Interviewer: The target is a Suppressor of fused domain protein from an unclassified Vibrio.

Target sequence: MRMTDIAANLIKGLGKVPERAERFYLESFAVDVLIFEDRPFKGANSLVTVGVSKLDDRQAELVVVYDPESLNKDTDLSGFTMTYLQHYFLNSKATYGDLFIRSQSVLNGYDFSGVYITSPSYFPDDALLETDGLKFLWLVLLHEKEVEYACDKGVLKLEELLEDMDPDLSDFRRPSMI

Starting binder: MIIKRRETFPPIIFFLLIMMREGVSEEEVLEFKELLLEVMHHHHHHHHHRRRGRYGRYDEEYDEEE

Folding the sequences together gives this model.
């Protein structure tokens, strides 16, 4: 799928023009990060990559959902996403259900120690159009105890806990579920 | 892979750059322009659908605005 088609599908599905775009230049290629306000719902913004699907054969773009009111003013989620891409995603076979773990915070200023890939269930069914095998991988930031739980009990149990407790995953100041 | 630089764009400039990069036809540019105009000028009606099962963040309200 062309990057122009990915961008058009995002605008159609989300029903919004992005507030801004950030272009990250790699050697001979660029990945764009689009910021959509109040999507998937009011009070939650979306960060969506355009171009990651061209860097390898997983045909995936990355998604982060965040409440802008929950962020420190110096938080750089686009930089975090591209650092995750550069240092982990492209060097792995990561997809739905995979968990990236660090002994230190994954995002400066926050107590998250893991990045979990799941399907973007906060979005209405046809908001993120997955034509031609394109996938959207939602990066969910997890606290240390949540990471430990997933490692000990497995990601299926983590998913059950997420459904049962239904924490606000867009709230970057949310307490740990455990 | 190393990030060499980073730039921020207003939406219209970004769309011009991505279309130039991919060499889209004049017809495709016009179709994209029409899409942008429709999205910017459409009625502000949004459906907040209850998600059943996984992560039911908005589980109570349906809004429709005309």
């Amino acid at each position: 799928m062309r990057m122009t088609d990915i961008a058009a599908n995002l605008i159609k599905g989300l029903g919004k023009v992005p507030e801004r775009a950030e272009r990250f230049y790699l050697e001979s290629f660029a990945v764009d990060v689009l910021i959509f306000e109040d999507r998937p719902f009011k009070g939650a913004n979306s960060l969506v990559t355009v171009g990651v699907s061209k860097l390898d054969d997983r045909q995936a773009e990355l998604v982060v959902v965040y409440d802008p009111e929950s962020l420190n003013k110096d938080t750089d989620l686009s930089g975090f996403t591209m650092t995750y891409l550069q240092h982990y995603f492209l060097n792995s076979k990561a997809t739905y259900g995979d968990l990236f773990i660090r002994s230190q915070s994954v995002l400066n200023g926050y107590d998250f120690s893991g990045v979990y890939i799941t399907s973007p269930s906060y979005f209405p069914d046809d908001a993120l159009l997955e034509t031609d095998g394109l996938k959207f991988l939602w990066l969910v930031l997890l606290h240390e105890k949540e990471v430990e739980y997933a490692c000990d009990k497995g990601v299926l149990k983590l998913e059950e806990l997420l459904e049962d407790m239904d924490p606000d995953l867009s709230d970057f100041r949310r307490p740990s579920m455990i | 892979m190393i990030i060499k630089r980073r730039e921020t764009f207003p939406p219209i400039i970004f769309f011009l750059l991505i279309m130039m990069r991919e060499g889209v036809s004049e017809e495709e540019v016009l179709e994209f322009k029409e899409l942008l105009l429709e999205v910017m000028h459409h009625h502000h009606h949004h459906h907040h659908h209850r998600r059943r099962g996984r992560y039911g963040r908005y589980d109570e309200e349906y809004d429709e605005e005309e």

Designer: All structures and binding outcomes here are computed predictions, and none has been measured.

Interviewer: Does the F15L+E22T variant lose affinity for the target?

Designer: Yes, it is predicted to. In the parent, binder F15 rests against target I11 and P18, while binder E22 hydrogen-bonds to the target backbone at M3 and T4. Both replacements have less reach, but the variant has no reliable modelled placement, and neither mutation can be singled out.

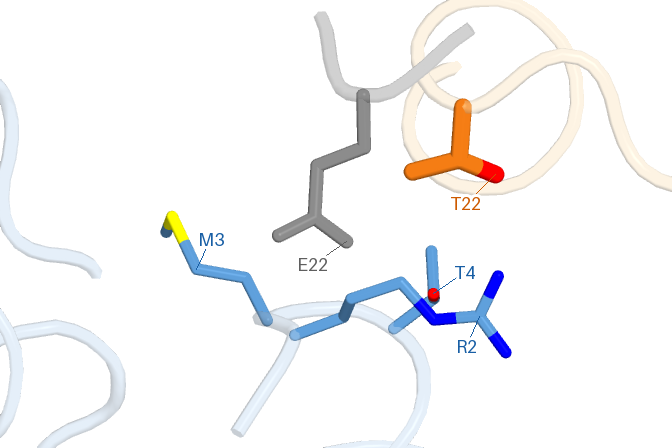
E22T near target R2, M3 and T4, with the old side chain gray, the new one orange and target residues blue. In every panel, a dashed line is a polar contact in that particular model; the text follows the consensus of the predictions, so the two can differ.

Interviewer: Does E7P+E28K strengthen the binder's hold?

Designer: No, predicted binding weakens, again without a dependable pose. Binder E7 sits in a strand that pairs with the target backbone at R23, and proline lacks the amide hydrogen such pairing uses. Binder E28 forms a salt bridge with target R2, which lysine would repel. Either could be responsible.

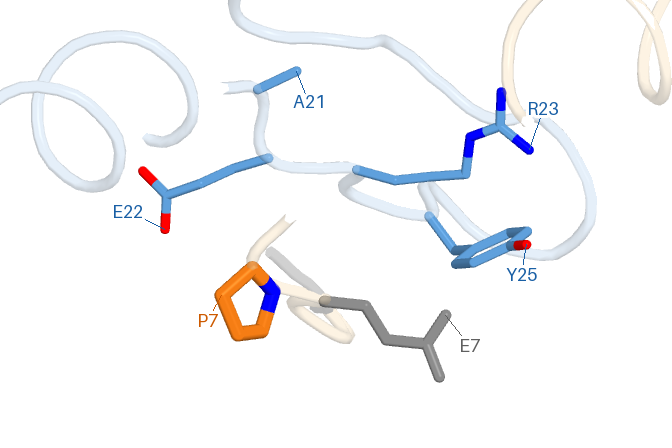
E7P near target A21, E22, R23 and Y25.

Interviewer: Is R21Y worse at binding than the parent?

Designer: No, it is predicted to be better and becomes the parent. On the binder's first helix, R21 touches target M3, F29 and A30, but lies near the equally positive target R23. Tyrosine makes no lasting contact, so the gain probably comes from relieving repulsion.

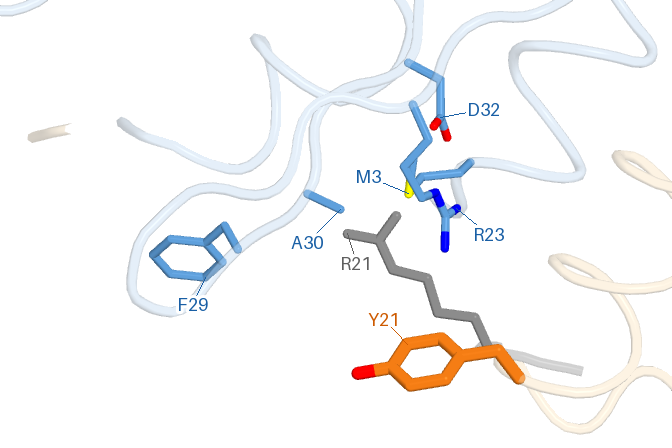
R21Y near target M3, R23, F29 and A30.

Interviewer: What does I18L+H43E do to affinity?

Designer: It raises predicted affinity, and both mutations carry forward. Binder I18 touches target T4, whereas leucine reaches M3 as well, perhaps because its branching fits better. Binder position 43 has no consistent contact before or after, though its contribution cannot be excluded.

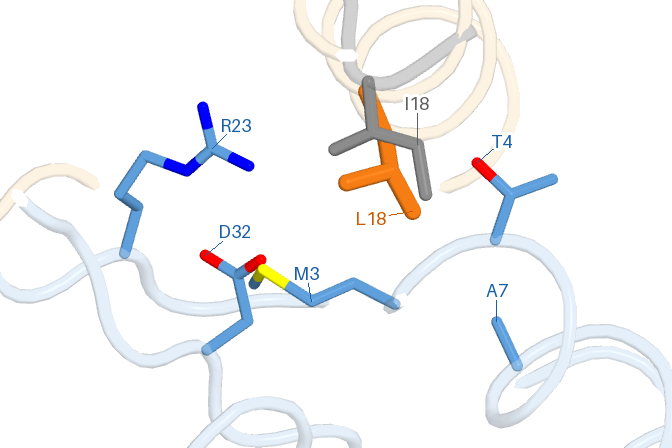
I18L near target M3, T4 and A7.

Interviewer: F9Y+M19L would impair recognition of the target. True?

Designer: True, as modelled. Binder Y9 keeps phenylalanine's contacts with target A21 and R23 and adds a hydrogen bond to target Y25, but binder E7 loses its own bond to that residue. The new hydroxyl may simply displace an existing partner. Binder position 19 only grazes target T4 either way, and the cause remains uncertain.

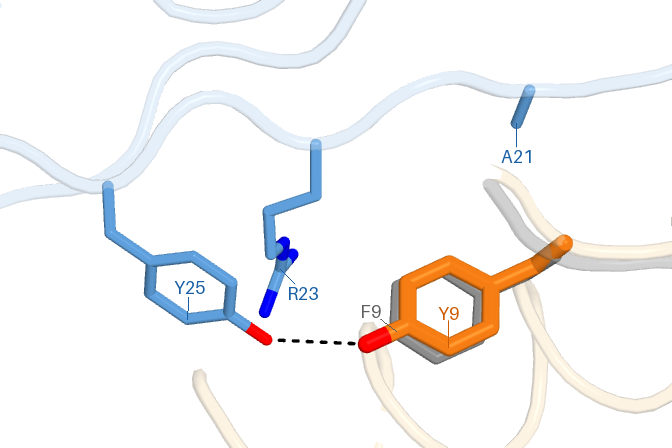
F9Y near target A21, R23 and Y25.

Interviewer: Does L35W lose affinity?

Designer: Yes, in the prediction. On the binder's second helix, both leucine and tryptophan lie against target A8, I11 and K12. Binder F15 gains target A7, but binder V24 and F32 lose target T4, suggesting that the bulky ring shifts the surrounding fit.

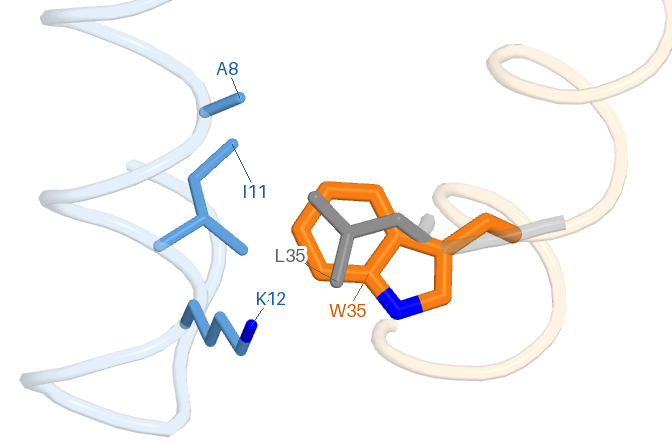
L35W near target A8, I11 and K12.

Interviewer: Does F15G+G56S strengthen binding?

Designer: No, computed binding gets much weaker. Glycine gives up binder F15's packing on target I11 and P18 and tends to destabilize helices. Binder position 56 only trades a glancing contact with target D166 for one with S121. The missing ring is the likelier cause, though it is not isolated.

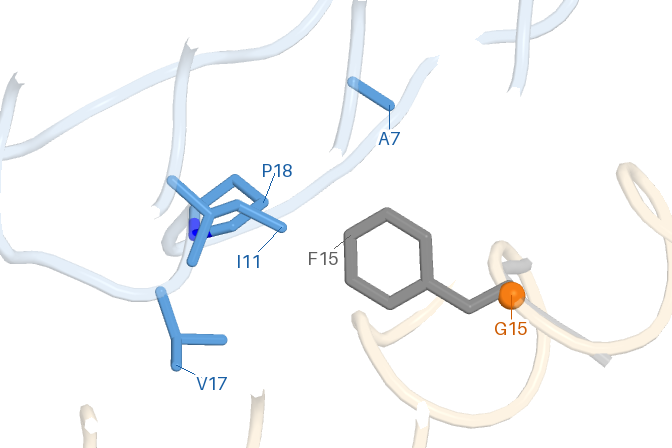
F15G near target A7, I11, V17 and P18.

Interviewer: Is E61V a worse binder than the parent?

Designer: No, they are predicted to be comparable, and the parent stays. In the binder's tail, E61 merely brushes target F41 and K42, and valine makes no regular contact. Binder R54 loses its links to target T118 and E159 at no evident cost.

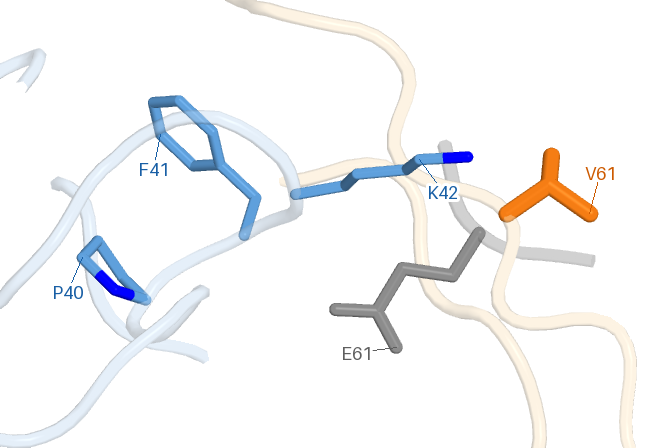
E61V near target P40, F41 and K42.

Interviewer: What does F15L+V24I do to affinity?

Designer: It sharply lowers predicted affinity, and no trustworthy pose emerges. In the parent, binder V24 touches target T4, where isoleucine might crowd. Still, every variant that replaces binder F15 has fared worse, which suggests its large ring is needed against target I11 and P18, although each carries a second mutation.

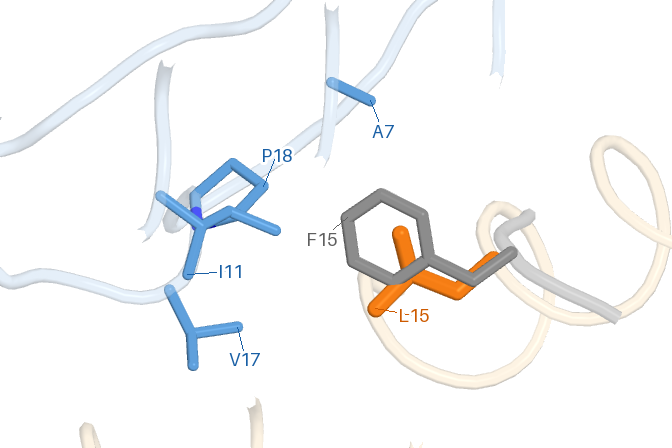
F15L near target A7, I11, V17 and P18.

Interviewer: R57D+Y62H would impair recognition. True?

Designer: Not true; modelled recognition stays steady, and neither is kept. Binder R57 packs against target F41 and Y122 and pairs with D168, all of which aspartate loses. Binder H62 drops tyrosine's faint contact with target K42, and binder Y55 loses contacts too. This part of the tail seems to contribute little.

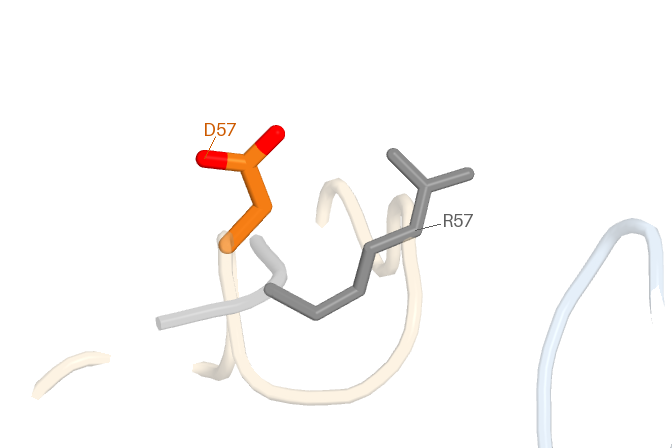
R57D, with the old binder laid onto the new pose and no target residue close enough to draw.

Interviewer: Does E7D lose affinity?

Designer: No, predicted affinity is preserved, and the parent is unchanged. The shorter acid keeps the backbone pairing with target R23 and the hydrogen bond and packing with target Y25. Binder F9 slips off target R23 without apparent penalty.

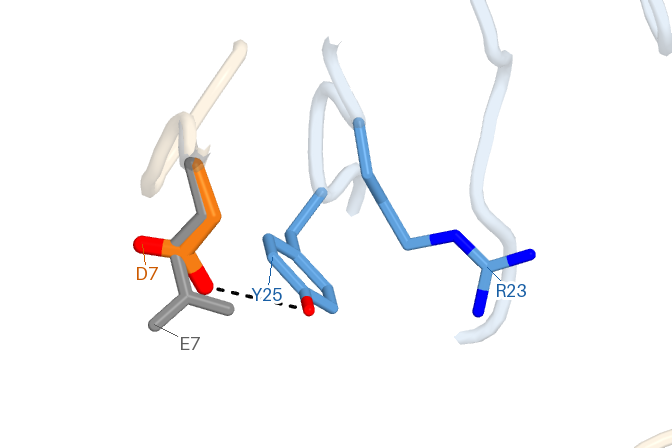
E7D near target R23 and Y25.

Interviewer: Does R5D+T8R+F14Y strengthen the binder's hold?

Designer: Yes, predicted binding strengthens, and all three join the parent. Binder D5 keeps arginine's backbone pairing with target Y25. Binder R8 adds a salt bridge to target E22, despite nearing the positive target R20. Binder Y14 retains phenylalanine's packing on target A21, D32 and L34, while its hydroxyl bonds to D32. Both new polar contacts plausibly help, but the credit cannot be divided.

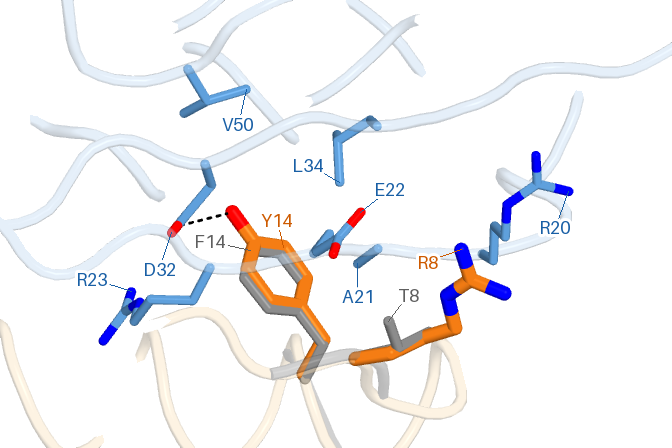
F14Y and T8R near target R20, A21, E22, D32 and L34.

Interviewer: Is V39M worse at binding than the parent?

Designer: Yes, far worse by prediction. Binder V39 sits against target I11, G15 and K16. Methionine exchanges K16 for V17, and binder L36 loses target I11. A long side chain may wedge this snug junction apart, though such modest contact changes hardly explain the size of the drop.

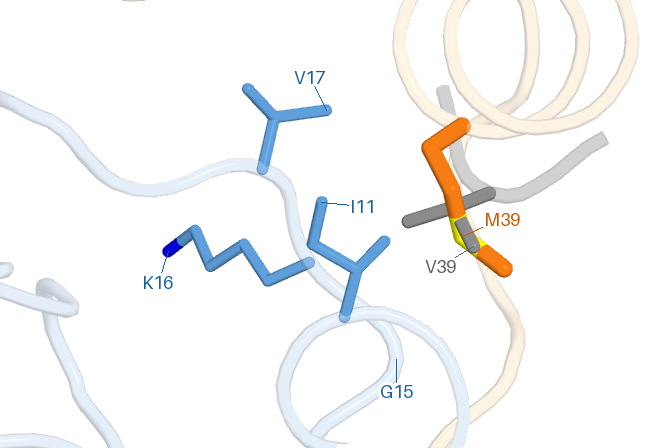
V39M near target I11, G15, K16 and V17.

Interviewer: What does Y21E+D63S do to affinity?

Designer: It raises computed affinity, giving a new parent. Binder Y21 only skims target R23, whereas glutamate forms a salt bridge with it. Binder position 63 stays out of regular contact, and binder I2 gains target Q86 and H87. Moving from positive to neutral to negative at position 21 fits a preference for complementing R23, although D63S may contribute.

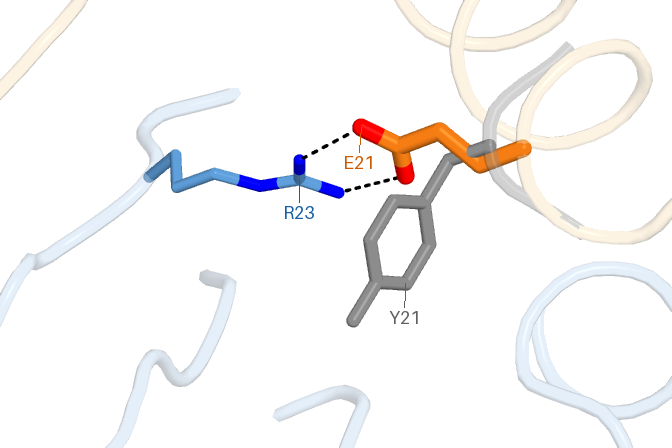
Y21E near target R23.

Interviewer: On this parent, L35W would impair recognition. True?

Designer: True, according to the prediction. Tryptophan again occupies leucine's place on target A8, I11 and K12. Binder V24 loses target T4, and binder F32 and L36 lose target I11, consistent with extra bulk pushing its neighbours away.

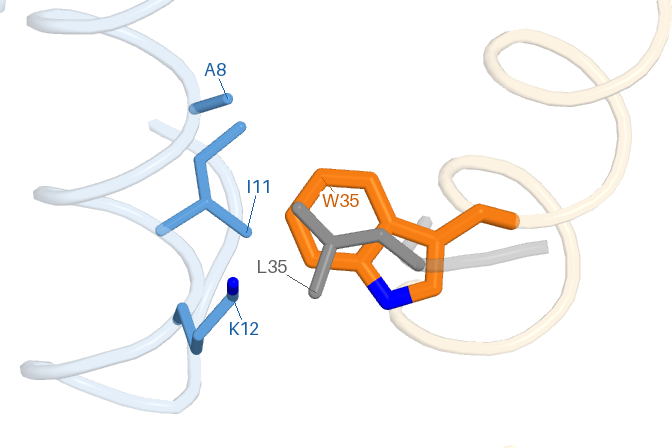
L35W beside target A8, I11 and K12.

Interviewer: Does L35W+R57P lose affinity?

Designer: Yes, a loss is predicted. Binder position 57 has no stable contact here as arginine or proline. With tryptophan, binder V24 and F32 again lose target T4 and I11, respectively. Since L35W alone is unfavorable, it probably accounts for this.

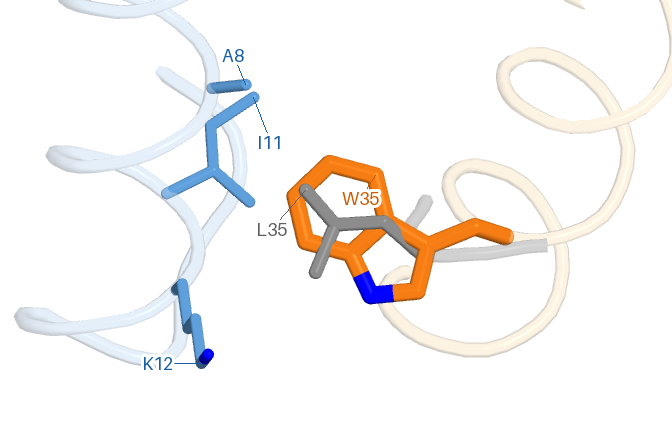
L35W against target A8, I11 and K12.

Interviewer: Does L35W+H46R strengthen binding?

Designer: No, modelled binding weakens. Binder position 46 swaps a marginal contact with target R39 for one with G15. Binder R54 gains a salt bridge to target E159, but the same packing losses recur with tryptophan, which remains the likely cause.

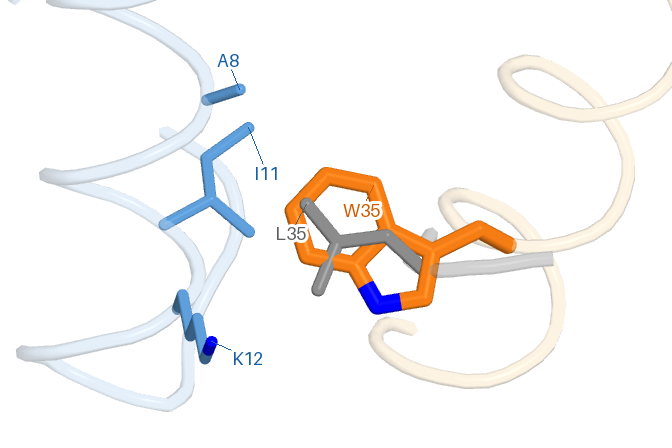
L35W alongside target A8, I11 and K12.

Interviewer: Is H49R+G53S worse at binding than the parent?

Designer: No, they are comparable in the prediction, so the parent stands. Binder H49 lies against target F41 and K42, while arginine makes a backbone hydrogen bond with K42 and touches target P124. Binder S53 grazes target D166, where glycine had no steady contact. Once more, tail contacts rearrange without a clear benefit.

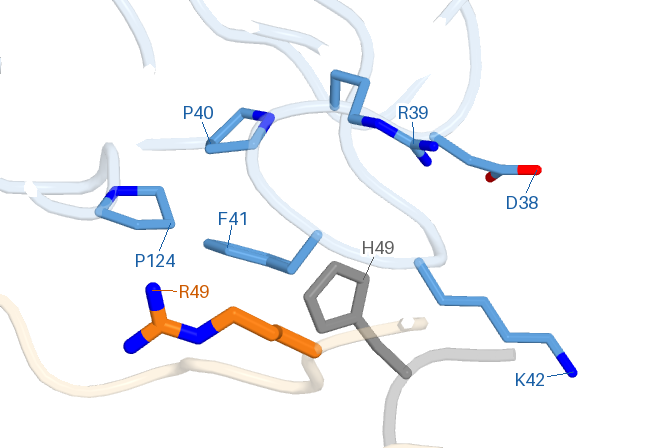
H49R near target F41, K42 and P124.

Interviewer: Which design comes out best?

Designer: The one carrying R5D+T8R+F14Y+I18L+R21E+H43E+D63S. It is predicted to bind far better than the starting design, with a confidently modelled interface.

Final binder: MIIKDRERFPPIIYFLLLMMEEGVSEEEVLEFKELLLEVMHHEHHHHHHRRRGRYGRYDEEYSEEE

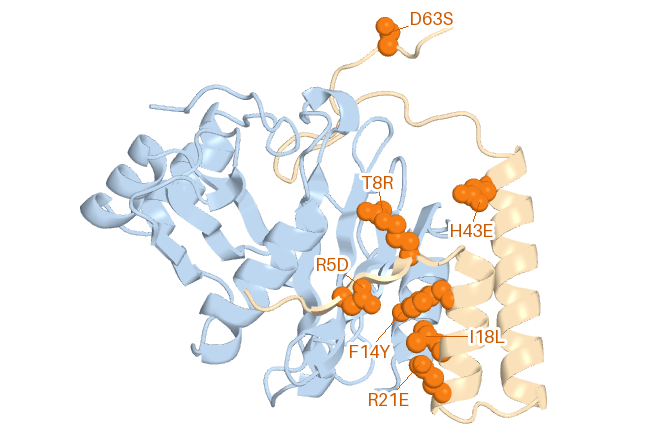
The final complex, with the target pale blue, the binder pale orange and side chains that differ from the start as orange spheres.

Interviewer: What does this target want from a binder?

Designer: The predictions favor a strand, binder positions 4 to 9, paired with the target backbone at A21, R23 and Y25. Either acid suits binder position 7, while proline is suspect.

They also favor closely fitted hydrophobic side chains around target I11: phenylalanine at binder positions 15 and 32, leucine at 35 and valine at 39. Leucine at binder 18 covers target M3.

Around that core, the best design matches polar partners. Binder R8 meets target E22, binder Y14 meets target D32, and binder glutamates 21, 22 and 28 meet target R23, the M3 and T4 backbone, and R2, respectively. Several of these are supported only by combined mutations.

The predictions argue against shrinking binder position 15, enlarging 35 or 39, or placing a positive charge at 21. The binder's tail touches the target, but mutations confined to it leave predicted binding about the same.